# Fitting a nanobody to an acidic edge of a Parabacteroides collagen-like protein

A strand that runs into an acidic loop is an awkward thing to bind. Its carboxylates and exposed backbone groups are comfortable in water, and a binder has to repay the cost of displacing that water with well-placed hydrogen bonds and close packing. This was the problem posed by a site on a collagen-like protein from Parabacteroides, and the binder was a nanobody (VHH) of 126 residues.

Target sequence: MKRFLLLLFLTLTVFTACEGPSGPPGRDGQDGQDGNSMYWFVKTYTIHEKDWELYTDEDGLNPYYMCEVPIKELSDDIYYDGNVFAYLIMNFDQQNEVQTPLPYTHPAENVQGQEWSEIVHFDYMPGSIAFYVTYSDFATNVWPGDLHFRVVMNY

Starting nanobody: EVQLVESGGGVVQPGGSLRLSCAASGFTFSSYTMYWYRQAAGIERELIAGINSKGKTGYVKSVKGRFTISRDNSENTMYLQMNSLRAEDTGLYYCAKYKKPADGGPVLLKDDNFYWGQGTLVTVSS

The predicted pose of the binder on its target:
Amino acid sequence: MKRFLLLLFLTLTVFTACEGPSGPPGRDGQDGQDGNSMYWFVKTYTIHEKDWELYTDEDGLNPYYMCEVPIKELSDDIYYDGNVFAYLIMNFDQQNEVQTPLPYTHPAENVQGQEWSEIVHFDYMPGSIAFYVTYSDFATNVWPGDLHFRVVMNY
Amino acid sequence: EVQLVESGGGVVQPGGSLRLSCAASGFTFSSYTMYWYRQAAGIERELIAGINSKGKTGYVKSVKGRFTISRDNSENTMYLQMNSLRAEDTGLYYCAKYKKPADGGPVLLKDDNFYWGQGTLVTVSS
């Protein structure tokens, strides 16, 4: 049973780090009080097929795939007061590369006409981000493959 | 000492039925989520059904509607009623118990986190 080809074609690429410009300092008498810095973090994460782990939901019943990645730049300031965005990168490092914001839901069908949904999503806590793949048919013998994620944080 | 003993496997024609049992001992059975796995020749074990301590059940789609998992806590026994059997249901069926308590949230489905029975063979052939 095929889950899908288009998730399997993601290519390996190196880190890209992008920092947004610092916000301007405050004026006289603003000794950093109003001097919030604009912070812009961008990083690409490649999760290889072997890095996925299979978990159940809280009831112990419905399986999903997860990979947790440390990201020390995800500070308390970002967690409580900032933004965290994640995108699935399809056709990574090719002419037709696209980025799809998470959560991404994709209907799928195999050659026997069996249908399911593939759901790619994420959550985070200070210091880490977790990527998830859930199949609506709860199959555990079809692994997600290599996936590329773009994470953007700002504060 | 945790022990899990499966029984009830056998040879059956397509469309037939079998009922598997898993006799459990060495732990407080009623407190744990219990699982059925199966393994066809040449592939890894796959989860097919689970039943938690509150009696809630879950199934993979390939067996949902045909298989029914159940438990009898007074007998420390889990069951799998398999109806409308197909050739692709052929395999070795395992009873599994997660090593941690049942009420602990998500379970990491890695073989080392489970106690396993020896398995019972189900053959579906015409």
């Amino acid at each position: 049973m095929k889950r899908f080809l288009l998730l399997l074609f993601l290519t390996l690429t190196v880190f890209t780090a992008c920092e947004g410009p610092s916000g301007p300092p405050g004026r006289d008498g603003q000794d950093g009080q109003d001097g919030n810095s604009m912070y812009w973090f961008v990083k690409t994460y490649t999760i290889h097929e072997k890095d996925w782990e299979l978990y159940t939901d809280e009831d112990g019943l419905n399986p999903y795939y997860m990979c947790e990645v440390p990201i020390k730049e995800l500070s308390d300031d970002i967690y409580y007061d900032g933004n965290v965005f994640a995108y699935l990168i399809m056709n990574f490092d090719q002419q037709n590369e696209v980025q799809t914001p998470l959560p991404y839901t994709h209907p799928a069908e195999n050659v026997q006409g069996q249908e399911w949904s593939e759901i790619v999503h994420f959550d985070y806590m200070p210091g880490s981000i977790a990527f998830y793949v859930t199949y609506s048919d709860f199959a555990t013998n079809v692994w997600p493959g290599d996936l590329h994620f773009r994470v953007v944080m700002n504060y | 000492e945790v022990q899990l003993v499966e029984s009830g496997g056998g040879v059956v024609q397509p469309g037939g039925s079998l009922r598997l049992s898993c006799a459990a001992s060495g732990f407080t059975f009623s407190s744990y989520t219990m699982y059925w796995y199966r393994q066809a020749a040449g592939i890894e074990r796959e989860l097919i059904a689970g039943i938690n301590s509150k009696g809630k059940t879950g199934y993979v789609k390939s067996v949902k509607g045909r298989f029914t998992i159940s438990r009898d806590n007074s007998e420390n026994t889990m069951y799998l009623q398999m109806n409308s059997l197909r050739a692709e249901d052929t395999g070795l069926y395992y009873c599994a118990k997660y090593k941690k308590p049942a009420d602990g949230g998500p379970v990491l489905l890695k073989d080392d986190n489970f106690y396993w029975g020896q398995g019972t063979l189900v053959t579906v052939s015409s």

Every structure and outcome here came from computational prediction, and none from an assay. Residues are numbered sequentially along each chain, without an antibody numbering scheme.

In the starting model, the binder's CDR3 lay along the target strand from Glu53 to Thr56. CDR1 and CDR2 met the loop that follows, Asp57 to Leu61, while the framework reached a second target loop around Asp137 and Thr140. Each trial was built on, and compared with, the best design up to that point, called the parent sequence.

## 1. Tyr35 to Ser and Lys56 to Glu

The binder's Tyr35, in CDR1, rested on target Gly60 and hydrogen-bonded to its backbone. Lys56, in CDR2, formed a salt bridge with target Asp59 and touched Leu61. Swapping them for Ser and Glu, respectively, sharply decreased the predicted affinity.

The variant could not be placed reliably on the target. Serine probably fell short of the loop, and glutamate would have faced a like charge, but the two effects could not be separated.

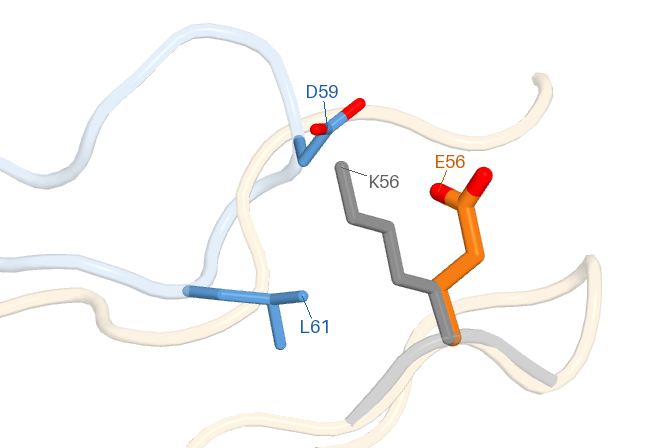
Lys56 to Glu, overlaid on the parent pose, with the old side chain in gray, the new one in orange, and target Asp59 and Leu61 in blue. Here and below, any dashes link polar atoms that lie close in one sampled model; the text goes by what most predictions agree on, which may be fewer bonds.

## 2. Val107 to Ser and Leu108 to Ile

In CDR3, Val107 lay against target Thr56 and paired with it backbone to backbone, while Leu108 covered target Glu53 and Tyr55. Introducing Ser at 107 and Ile at 108 lowered the modelled affinity.

No dependable pose emerged. Serine offers less nonpolar surface than valine, and isoleucine branches closer to the backbone than leucine, so either could have loosened the fit along the strand.

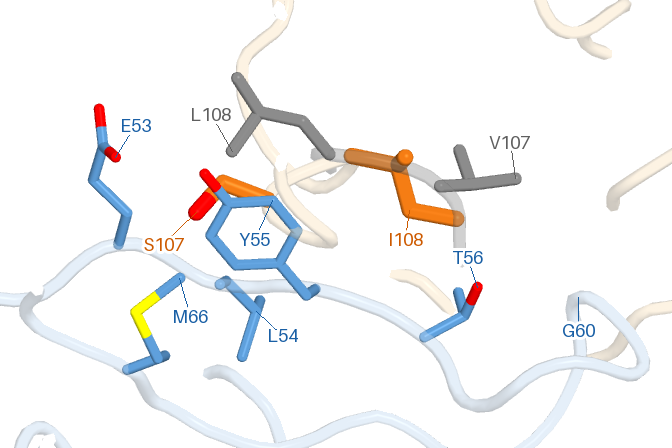
Val107 to Ser and Leu108 to Ile, superimposed on the parent pose beside target Glu53 through Thr56.

## 3. Gly50 to Leu

Gly50, in CDR2, only grazed target Leu61. For predicted binding, replacing it with Leu was inconsequential, and the swap was not kept.

The leucine met target Gly60 and the pose shifted. The backbone of binder Gly104 gained a hydrogen bond to target Glu58, but binder Tyr35 and Leu109 lost their packing against Gly60 and Tyr55, respectively, and binder Lys61 lost its hydrogen bond to the target's Glu115 backbone. The gains and losses apparently cancelled.

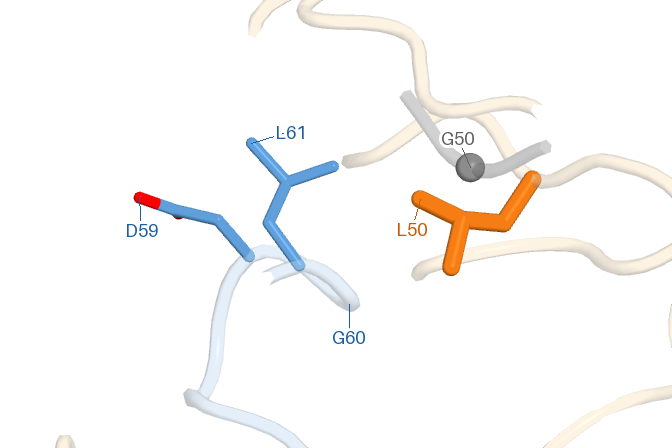
Gly50 to Leu, with target Asp59, Gly60 and Leu61.

## 4. Val107 to His

Here the binder's Val107, the backbone partner of target Thr56, alone became His. Placed in the parent sequence, this swap shifted computed binding very unfavorably.

The model gave no trustworthy placement. One plausible reading is that the polar imidazole found no partner to compensate for the water it would shed against the strand.

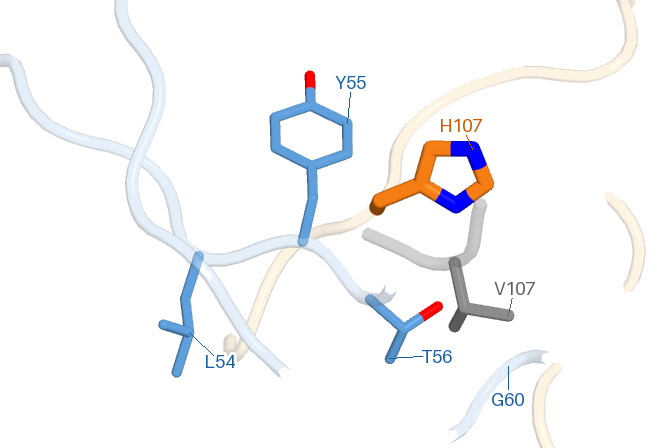
Val107 to His, laid onto the parent pose near target Leu54, Tyr55, Thr56 and Gly60.

## 5. Val107 to Ile

The same binder valine, sitting against target Thr56, became Ile, which is longer by one carbon. This change greatly increased the predicted affinity, and the variant became the parent sequence.

Ile107 kept both the backbone hydrogen bond and the packing with Thr56. Elsewhere, binder Thr33 gained a hydrogen bond to the target's Asp59 backbone and contact with Gly60, and binder Asn52 settled against target Leu61. The salt bridge from binder Lys56 to Asp59 disappeared, as did the bond from binder Lys61 to Glu115. The extra nonpolar bulk may have seated the neighboring loops better, although the contacts at 107 itself did not explain so large a gain.

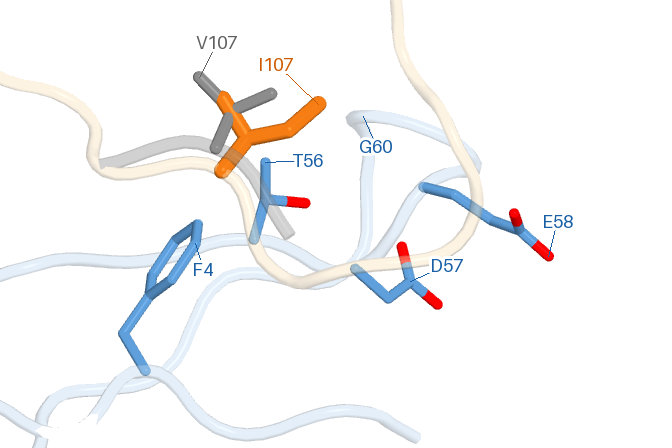
Val107 to Ile, with target Thr56, Asp57, Glu58 and Gly60.

## 6. Tyr59 to Leu and Ile107 to Tyr

The binder's Tyr59, in CDR2, scarcely reached target Phe138, and Ile107 held target Thr56. Introducing Leu at 59 and Tyr at 107 raised the modelled affinity, and both swaps were carried forward in a new parent sequence.

Leu59 remained peripheral. Tyr107 preserved the backbone pairing and spread across target Thr56, Asp57 and Glu58, while binder Lys110 gained a salt bridge with target Glu53. The ring's wider coverage is an attractive explanation, but neither swap was tested alone.

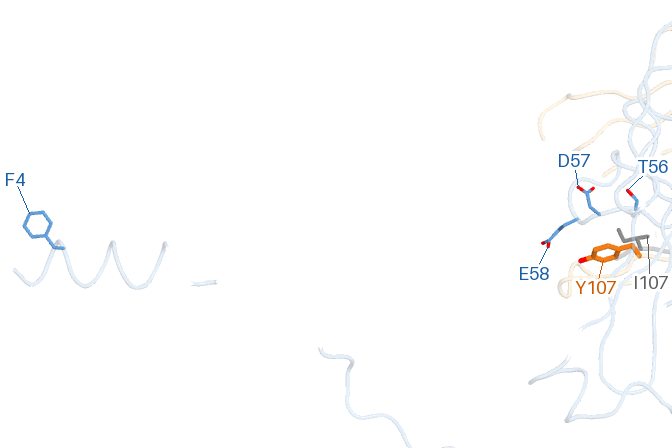
Ile107 to Tyr, with target Thr56, Asp57 and Glu58.

## 7. Ala102 to Asp

Ala102, in CDR3, was tucked against target Glu58. For predicted binding, exchanging it for Asp was very harmful.

Asp102 made no lasting contact with the target, probably because the two carboxylates repelled each other. Binder Thr33 lost its hold on target Asp59 and Gly60, and binder Tyr35 no longer rested on Gly60. The binder's Asn52 and Lys56 regained their hydrogen bond and salt bridge to Asp59, which evidently did not make up the difference.

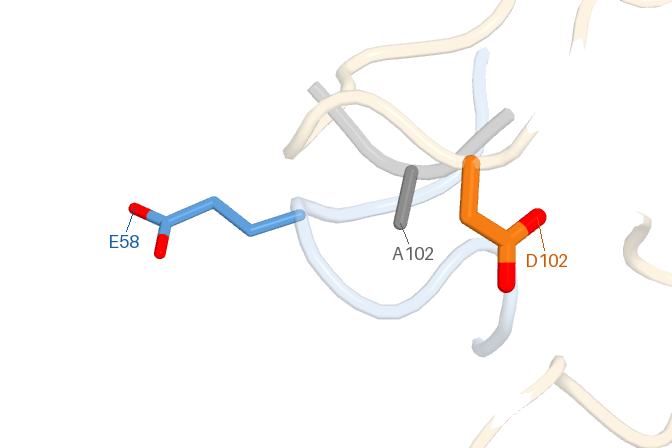
Ala102 to Asp, with target Glu58.

## 8. Tyr35 to Lys

The binder's Tyr35, which lay on target Gly60 and bonded to its backbone, became Lys. In the parent sequence, this swap moved computed binding steeply downward.

No reliable pose was found. A positive charge might seem suited to an acidic loop, but glycine presents mostly bare backbone, which a flat ring with a hydroxyl probably complements better than a flexible amine does.

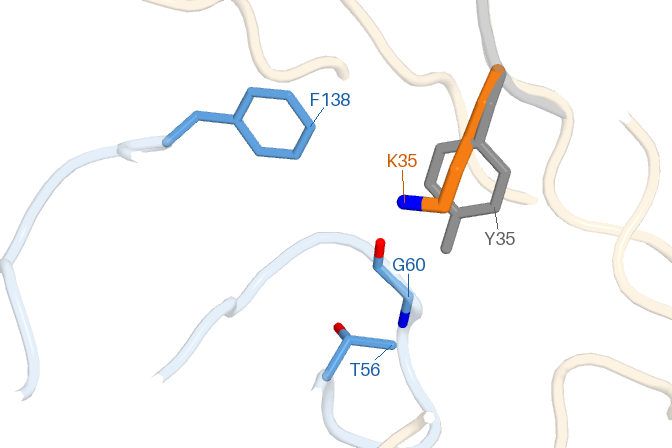
Tyr35 to Lys, overlaid on the parent pose with target Thr56, Gly60 and Phe138.

## 9. Asn52 to Leu and Leu109 to Ile

Asn52, in CDR2, touched target Leu61. Leu109, in CDR3, paired with the backbone of target Leu54 and lay against Leu54, Tyr55 and Thr56. Changing the first to Leu and the second to Ile greatly decreased the expected affinity.

The placement was too uncertain to read contacts from. Moving the branch point at 109 may have disturbed the strand pairing, though the loss of the amide at 52 could also have been responsible.

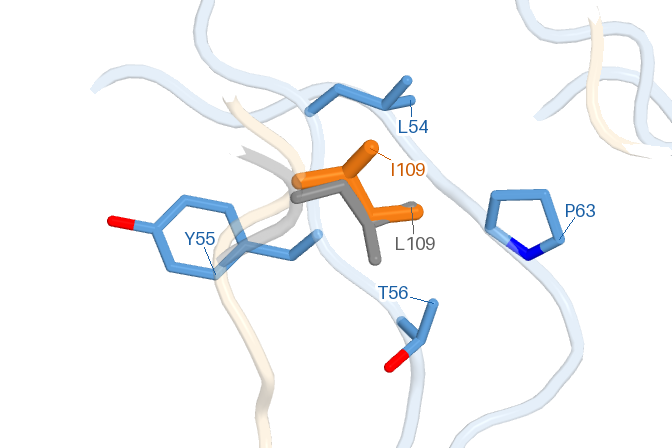
Leu109 to Ile, with target Leu54, Tyr55, Thr56 and Pro63.

## 10. Tyr107 to Arg

The binder's Tyr107 spanned target Thr56, Asp57 and Glu58. Introducing Arg in its place severely reduced the predicted affinity.

Despite the nearby acids, the model settled on no convincing complex. This suggested that the position rewarded a close fit of nonpolar surface more than a complementary charge.

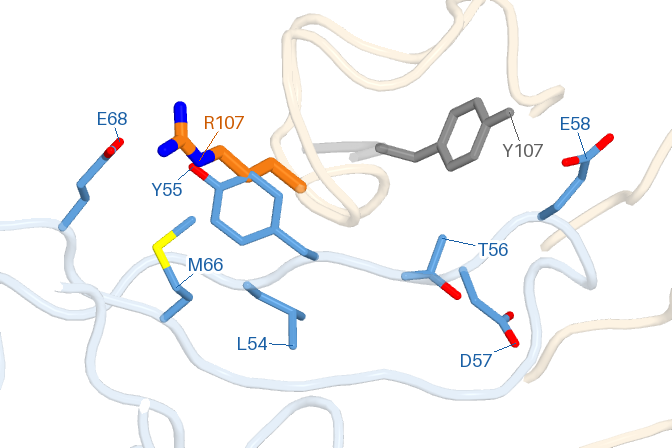
Tyr107 to Arg, superimposed on the parent pose beside target Leu54 through Glu58.

## 11. Leu108 to Phe and Leu109 to Ser

Between them, these two CDR3 leucines covered the target strand from Glu53 to Thr56. For modelled binding, putting Phe at 108 and Ser at 109 was highly detrimental.

There was no credible pose to inspect. Serine could in principle keep the backbone bond to target Leu54 but would give up most of the packing, and phenylalanine may have been too bulky beside target Tyr55. Either could account for the loss.

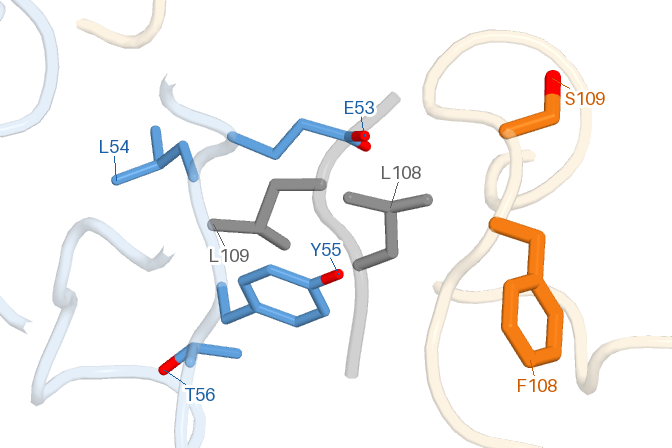
Leu108 to Phe and Leu109 to Ser, laid onto the parent pose with target Glu53 through Thr56.

## 12. Leu59 to Ile and Leu108 to Met

The binder's Leu59, at the fringe of target Phe138, became Ile, and Leu108, lying across target Glu53 and Tyr55, became Met. Placed in the parent sequence, the pair shifted predicted binding far in the unfavorable direction.

Ile59 was just as marginal, while Met108 kept contact with Tyr55 but lost Glu53. That hinted that leucine's forked end was useful for spanning both residues, although a contribution from position 59 could not be excluded.

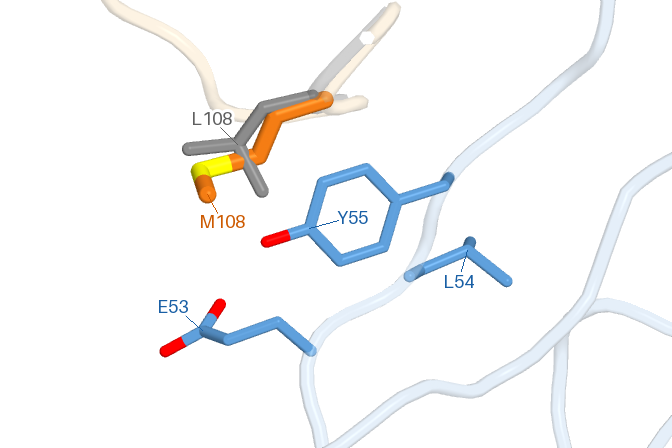
Leu108 to Met, with target Glu53, Leu54 and Tyr55.

## 13. Leu59 to Tyr and Tyr107 to Pro

The binder's Leu59, which only brushed target Phe138, returned to Tyr, and Tyr107, covering target Thr56 through Glu58, became Pro. Together these changes sharply decreased the computed affinity.

Tyr59 again hardly touched Phe138. Pro107 still lay on Thr56 and kept the backbone bond, presumably through its carbonyl since proline has no amide hydrogen, but it reached neither Asp57 nor Glu58. Binder Thr33 released the acidic loop, and binder Leu47 lost contact with Phe138. The starting polar contacts of binder Asn52, Lys56 and Lys61 came back without rescuing the design. Because Tyr59 had been tolerated earlier, proline was the likelier cause.

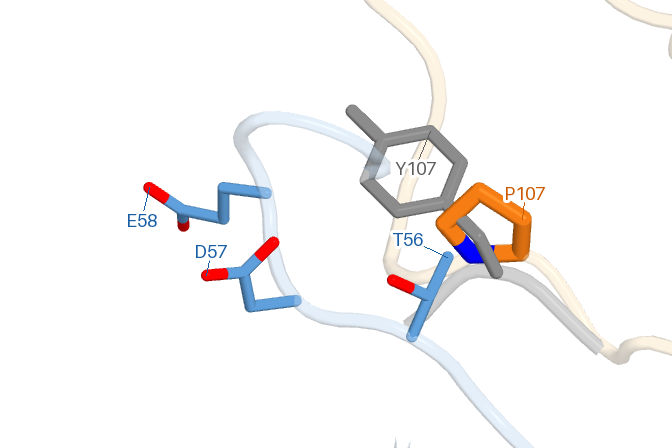
Tyr107 to Pro, with target Thr56, Asp57 and Glu58.

## 14. Tyr107 to Arg and Leu108 to Thr

The binder's Tyr107 lay along target Thr56 through Glu58, and Leu108 against Glu53 and Tyr55. Introducing Arg and Thr, respectively, greatly lowered the predicted affinity.

The pose was unreliable. Arginine alone had already caused a large loss, so the trial showed only that threonine did not compensate for it.

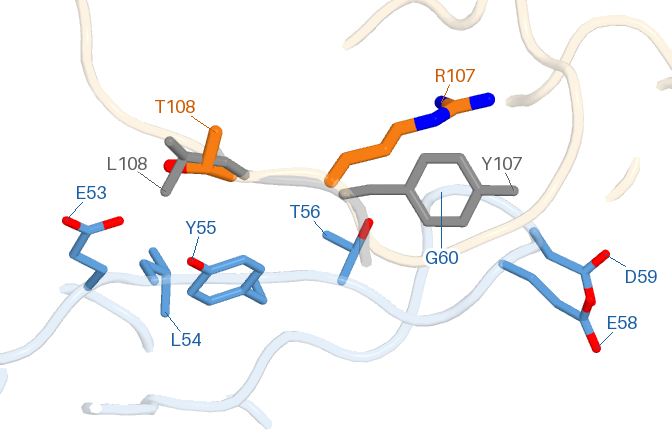
Tyr107 to Arg and Leu108 to Thr, with target Glu53, Tyr55, Thr56 and Glu58.

## 15. Tyr107 to His

The binder's Tyr107, paired with target Thr56 and extending over Asp57 and Glu58, gave way to the smaller ring of His. For expected binding, this swap was very damaging.

As in trial 4, histidine yielded no well-defined complex. An aromatic ring was apparently not sufficient, perhaps because imidazole is more polar than tyrosine's ring and covers less surface.

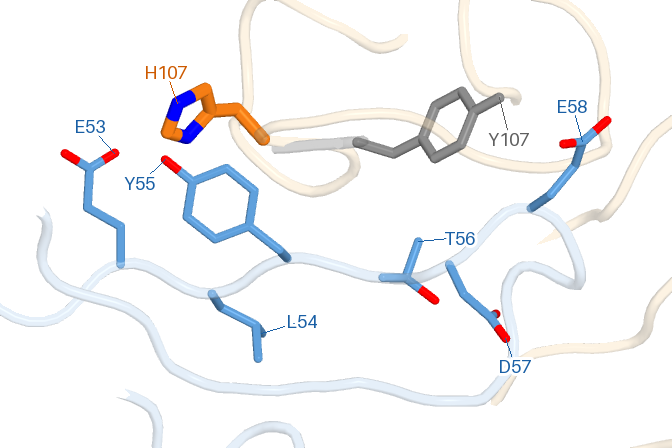
Tyr107 to His, overlaid on the parent pose with target Glu53 through Glu58.

## What the target wants from a binder

The best design was the one from trial 6, which differed from the start by Tyr59 to Leu and Val107 to Tyr. It was predicted to bind far better than the starting nanobody, and its interface was modelled with confidence.

Final sequence: EVQLVESGGGVVQPGGSLRLSCAASGFTFSSYTMYWYRQAAGIERELIAGINSKGKTGLVKSVKGRFTISRDNSENTMYLQMNSLRAEDTGLYYCAKYKKPADGGPYLLKDDNFYWGQGTLVTVSS

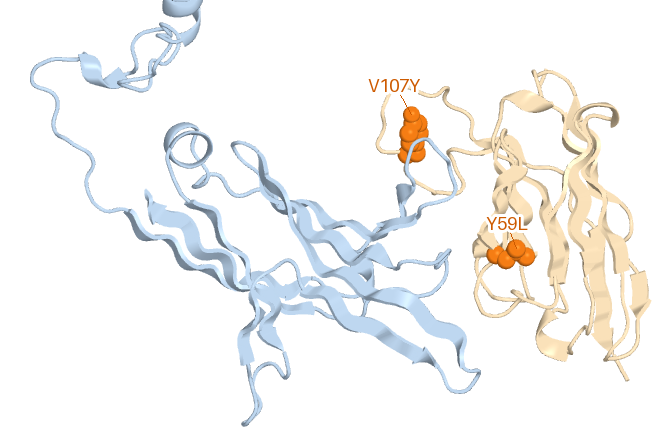
The whole final complex, with the target in pale blue, the binder in pale orange, and binder Leu59 and Tyr107 as orange spheres.

The predictions favored a CDR3 that paired its backbone with the target strand, binder 107 with Thr56 and binder 109 with Leu54, and covered that strand with well-fitting, largely nonpolar side chains. At 107 that meant Ile or, together with Leu59, Tyr. Leucine was preferred at 108 and 109, although every alternative there came with a second swap.

Against the acidic loop, the models favored the binder's Tyr35 over target Gly60, a hydrogen-bonding Thr33 at the Asp59 backbone, and a small, neutral Ala102 beside Glu58, with binder Asn52 and Lys56 resting on target Leu61. Other contacts were present but never varied: binder Lys110 and Lys61 formed salt bridges with target Glu53 and Asp137, respectively, and framework Glu46, Leu47 and Val60 engaged the target loop from Phe138 to Asn141.

The predictions argued against His, Arg and probably Pro at binder position 107, an acid at 102, and giving up the tyrosine at 35. Acidic as the site was, they favored backbone hydrogen bonds and close packing over positive charge added at the expense of a well-seated ring.